Tuning a minibinder against an ABM domain-containing protein

A phenylalanine sits in the middle of this site on an ABM domain-containing protein, on a strand that runs beside a helical surface. The starting minibinder, 92 residues long, lays its third strand along that strand and its third helix alongside.

Target: MPQSTVAIHTTRVLARAGCSGQVEACLSPLIEPTLQMQGCLHFALQQSRNEPLLWHVVGYWQDQASMLAYFESPLMQVYSVLMHSHVVDRLDFQSDCDAAVSGLQKRAG

Starting binder: SEAGRQHLRSRIPSDAPPGELRIPLRTGEVVFRAAGGELSVDLTAEPNDRIDFDAAYRRAERRFPLSPREKRLLRAHLRLLRRTILSPSALQ

Modelled complex:
């Protein structure tokens, strides 16, 4: 029986100047429906303290399959809406399947 | 082979960061990073920019030694990126 490994997915959204409120408004409705998805262990929207234009959407998933189902869900249309509303300068999708276990969080390089 | 390969490895061009692949677009770029169990796709392009996603996958696959699990993850990220850049009607 294969072991499940928690999958961590972070989407970083850099709002264009003056658009942080619009980005928040588009992203906030994502939280509750995503928390209801099978395999979602944690899901949160965070504004960076020192960069008010920078938003993090952080999700912890029971396994890779659950995270991939999230990628395929209709909820992901929010990012297309964001891009086509011209409120985003940069978008980064990042998956850290072994980050906490591998020691990547250490700043050793 | 050990005597020759140390020489070969030290000749890899240093102007490209390890584990990074940049694909320029008309209005920005897509940057793939794969290192130390991390996989990311960074996008600065405008909506409806054209990306040949099959070619992007093949370039990333050649650049990074990916496990089958990492290949699935890369494909999922590219599909998500495609959905993000293209409007729903453009995906038809």

All structures and binding outcomes here come from computer prediction, not measurement. Every mutation is in the binder, and each mutant is built on the running best, initially the starting binder.

1. Does D42Y+L80K improve complementarity with the target? Result: No, predicted binding is far worse. D42 forms a salt bridge with target R90, and helix residue L80 nestles against target F71, M76 and F93. The mutant cannot be placed reliably, but a charged lysine probably suits that oily patch poorly.

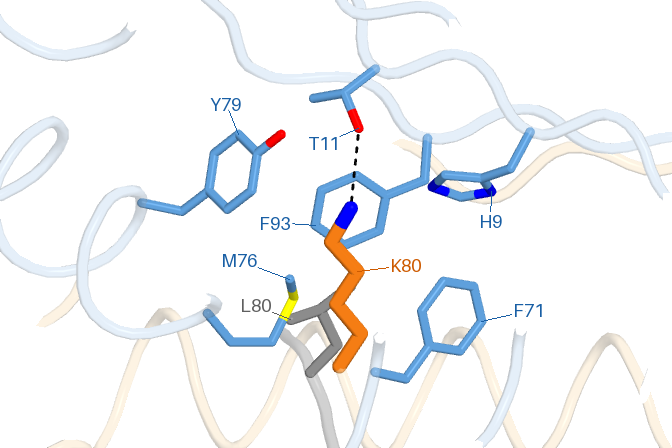
L80K near target F71, M76 and F93, with the old side chain gray, the new one orange and target residues blue. Only one of the repeated predictions is pictured each time, with dashes for its possible hydrogen bonds; the description keeps to bonds found in a majority of the models.

2. Which binds more tightly, L39H+H77R or the running best? Result: The running best, by a wide predicted margin. L39 pairs its backbone with target S95, while H77 hydrogen-bonds to S95 and touches target F71 and F93. The mutant has no dependable modelled position; arginine may be too long and charged for that space.

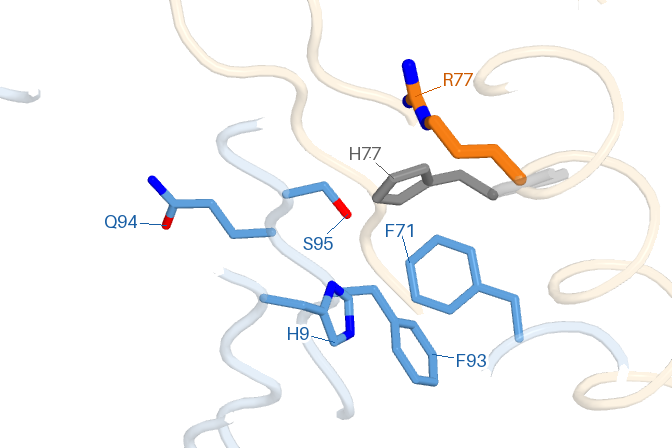
H77R near target F71, F93 and S95.

3. How does L39N+L80V affect the favourability of binding? Result: It falls sharply in the prediction. The same strand pairing and aromatic patch are at stake, and again no convincing complex emerges. Valine stays hydrophobic but may be too short to reach, although L39N could equally be responsible.

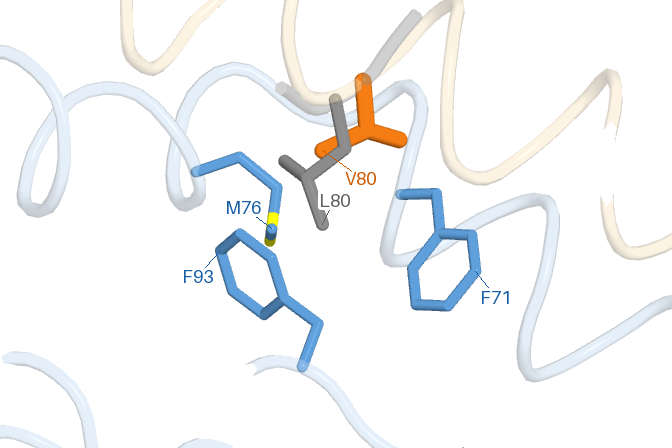
L80V near target F71, M76 and F93.

4. Does L39S+R83V improve the fit? Result: No, predicted binding worsens. R83 hydrogen-bonds to the backbone of target F71, E72 and S73, which valine's side chain cannot do; V83 rests against target M76 instead. The binder's strand also slips by two residues, so that S39 pairs with target F93 rather than S95.

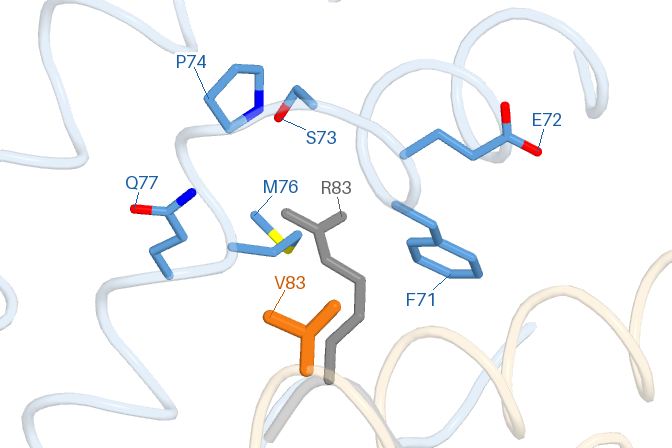
R83V near target F71, E72, S73 and M76.

5. Is L43K+E46Q or the running best the tighter binder? Result: The running best is predicted to be. L43 pairs with the backbone of target L91, whereas K43 makes a backbone hydrogen bond to target D92 as the binder shifts. Position 46 is peripheral before and after, so disturbed strand pairing is the likelier cause.

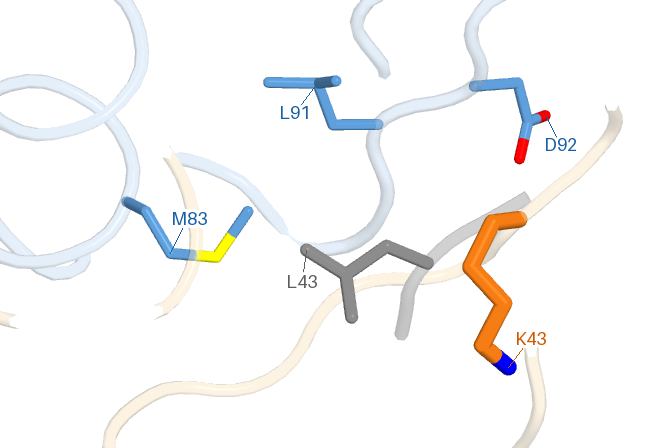
L43K near target L91 and D92.

6. What does G37Q+E38M do to the favourability of binding? Result: It is essentially unaffected in the prediction. Q37 gains contact with target D98. M38 still lies against target Q94 and D96, shedding glutamate's repulsion with D96 but also its hydrogen bond to Q94. These effects may cancel, and the running best stays.

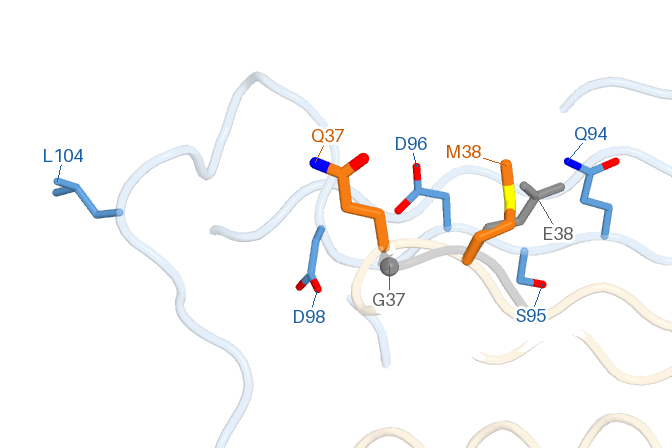
G37Q+E38M near target Q94, D96 and D98.

7. Does D42T+I85L improve complementarity? Result: Yes, predicted binding improves greatly. D42 bridges to target R90 but sits near the like-charged target D92. T42 keeps contact with R90 and hydrogen-bonds to D92, while position 85 retains its backbone bond to target H84. Relieved repulsion and threonine's liking for strands plausibly explain the gain, though neither mutation is tested alone. This becomes the running best.

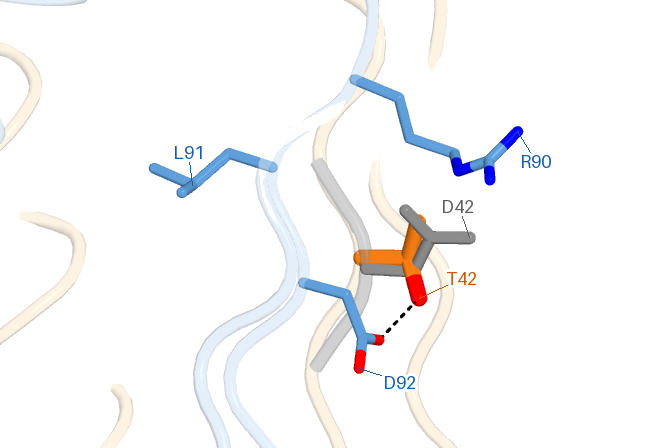
D42T near target R90 and D92.

8. Which binds more tightly, G37E+L86I or the new running best? Result: The running best, according to the prediction. Its G37 pairs with the backbone of target C97; E37 loses that bond and brings negative charge near target D96 and D98. I86 gains a backbone hydrogen bond to target S80, apparently too little to compensate.

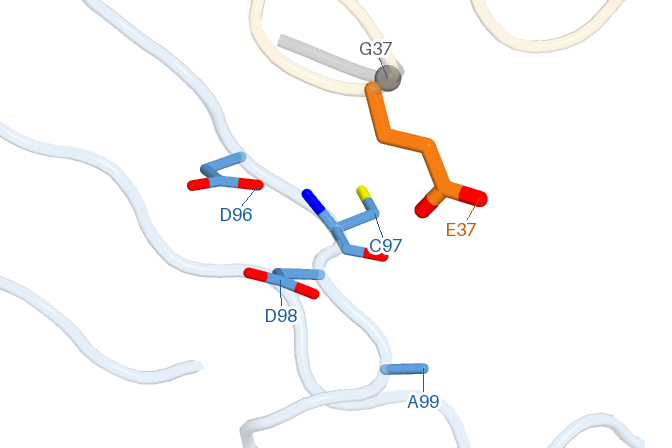
G37E near target D96, C97 and D98.

9. How is the favourability of binding affected by L43V+P47M? Result: It is predicted to drop steeply. Loop residue P47 touches target M83, H84 and H86, but M47 keeps only M83. V43 pairs with target F93 instead of L91, and the binder's backbone bonds to target S95 and C97 vanish. New contacts farther along the target do not appear to repay the lost strand alignment.

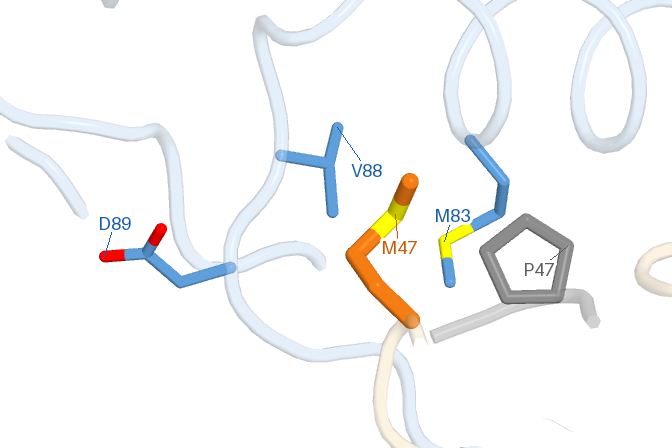
P47M near target M83 and D89, with the old binder laid onto the new pose.

10. Does S40N+R72A make the surfaces fit better? Result: No, computed binding worsens. S40 sits against target Q94, while N40 only brushes its neighbours; position 72 is marginal either way. Elsewhere, E46 loses a hydrogen bond to target H86 and L80 loses target F71, but other contacts form, leaving the cause unclear.

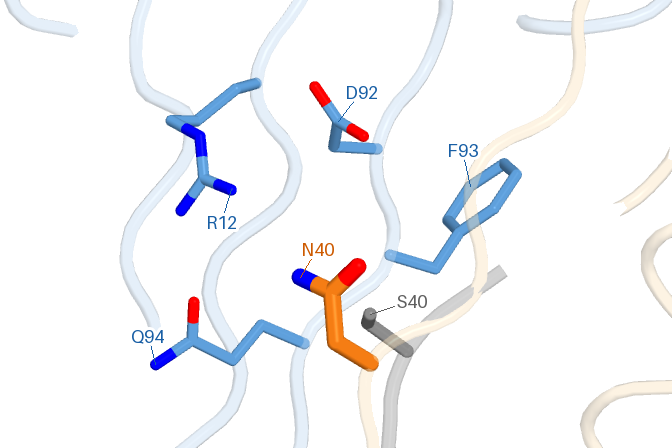
S40N near target D92, F93 and Q94.

11. Between L39F+L80Y and the running best, which holds tighter? Result: The running best is predicted to, by far. F39 preserves the pairing with target S95. Y80 keeps leucine's partners and adds target Y79, while H77 loses target F93. Tyrosine may crowd the patch, but the contacts alone do not explain so large a fall.

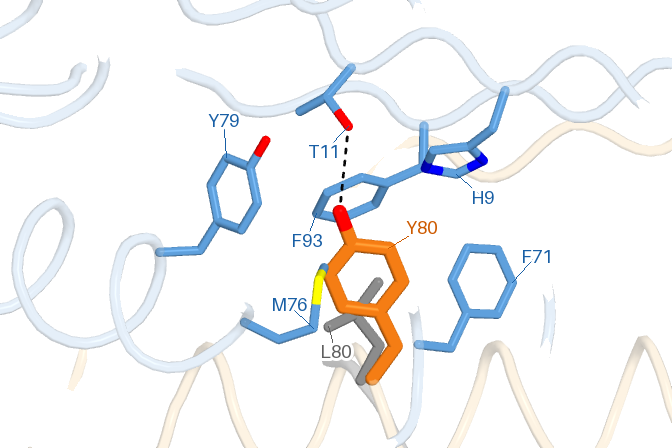
L80Y near target F71, M76, Y79 and F93.

12. What happens to the favourability of binding with E46L+R83T? Result: It goes down heavily in the model. In the running best, E46 forms a salt bridge with target R16 and a hydrogen bond to target H86; leucine can make neither. T83, like valine earlier, lacks arginine's bonds to the target backbone at F71 to S73. The binder shifts, probably because polar anchors are gone.

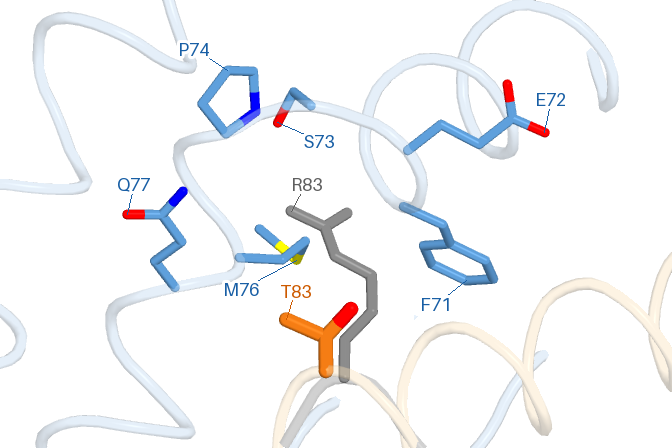
R83T near target F71, E72 and S73.

13. Does A45Y+L86Y improve complementarity? Result: No, predicted binding is much worse. Y45 leans on target M83, which alanine only grazes, and position 86 stays marginal beside target H84. However, T44 loses target R90, and E46 loses both target R16 and H86, suggesting that added bulk displaces this loop.

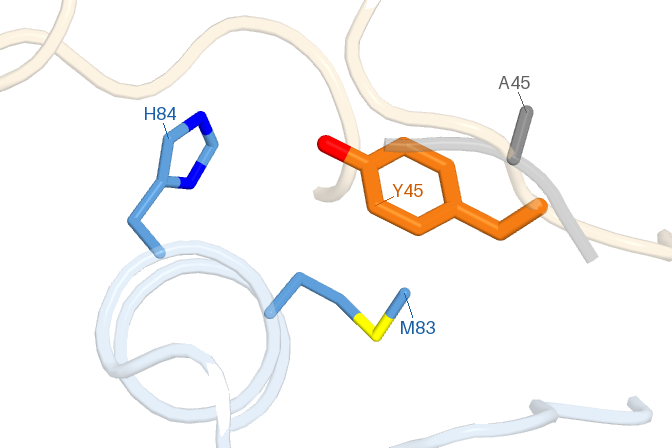
A45Y near target M83 and H84.

14. Which is tighter, L73G+L86E or the running best? Result: The running best, with a large predicted lead. L73 lies against target S95; glycine gives up that contact and tends to destabilise helices. E86 adds backbone hydrogen bonds to target S80 and H84, while E46 loses its bond to target H86. A weakened binder helix is a plausible cause.

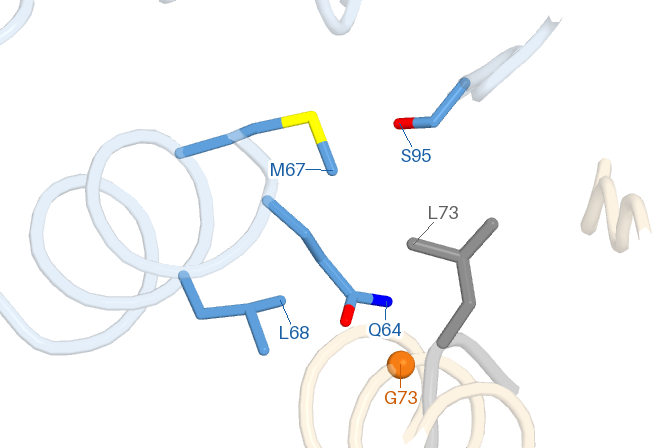
L73G near target Q64, L68 and S95.

15. How does E38K+T84S affect the favourability of binding? Result: It goes up in the prediction. K38 gives up a hydrogen bond to target Q94 but stays against it, and turns repulsion with target D96 into a salt bridge. The smaller S84 keeps target Y79 and releases target M83. V41, T42 and H77 gain contacts along the target strand. Charge matching probably helps, and this becomes the running best.

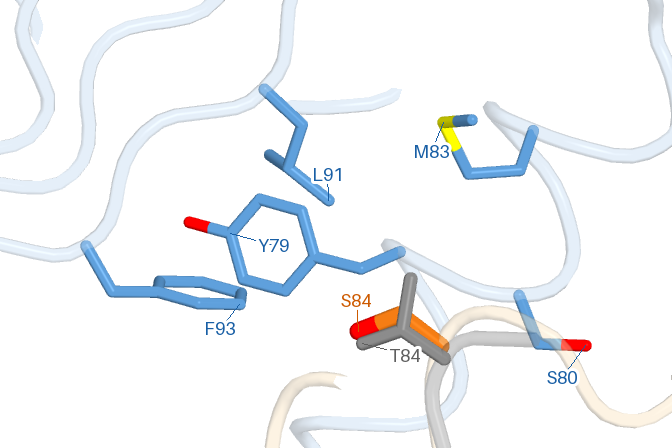
T84S near target Y79 and M83.

16. Does K38E+T44V improve the fit? Result: No, predicted binding worsens. E38 regains its hydrogen bond to target Q94 but trades the salt bridge with target D96 for repulsion. V44 contacts target R90 just as threonine does. This supports lysine at 38, although T44V may contribute.

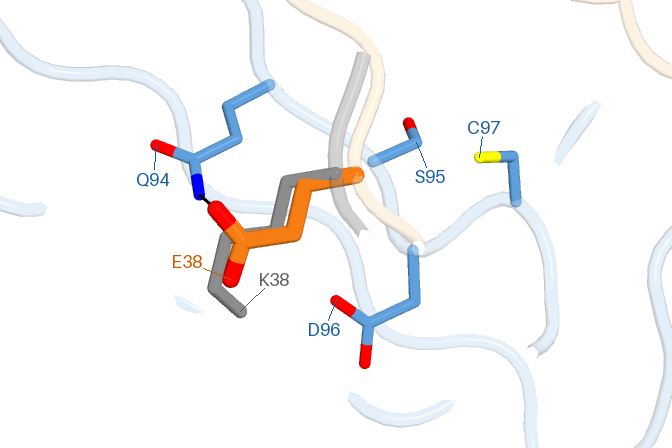
K38E near target Q94 and D96.

The best design overall is mutant 15, carrying E38K+D42T+T84S+I85L, and it is predicted to bind far better than the starting binder.

Final binder: SEAGRQHLRSRIPSDAPPGELRIPLRTGEVVFRAAGGKLSVTLTAEPNDRIDFDAAYRRAERRFPLSPREKRLLRAHLRLLRRSLLSPSALQ

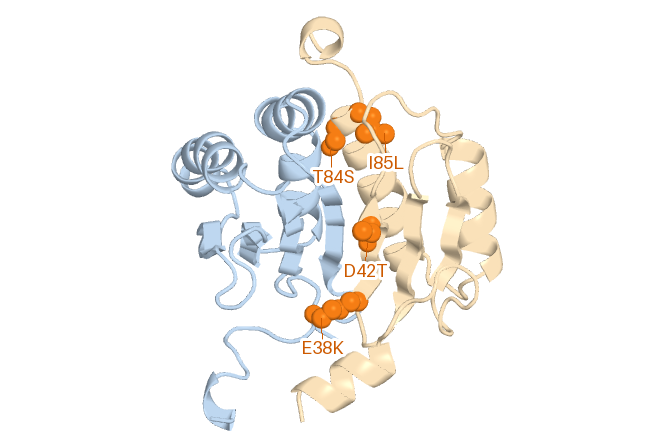
The final complex, with the target pale blue, the binder pale orange and side chains that differ from the start as orange spheres.

What does this target want? The predictions favor a binder strand held in register, with G37, L39, V41 and L43 pairing with target C97, S95, F93 and L91. Along it, they favor a positive side chain at 38 facing target D96 and a small, neutral hydrogen-bonder at 42 facing target R90 and D92. In the following loop, they favor E46 for target R16 and compact P47 against target M83, H84 and H86.

On the binder helix, they favor leucine at 73, histidine at 77 bonding to target S95, and leucine at 80 against target F71, M76 and F93. Arginine at 83 supplies the reach to bond with the target backbone.

Since mutations come in pairs, individual blame is uncertain. Still, the predictions argue against acidic residues facing target D92 or D96, bulk at 45, glycine in the helix, replacing L39, L80 or R83, and changes that slide the strand out of register.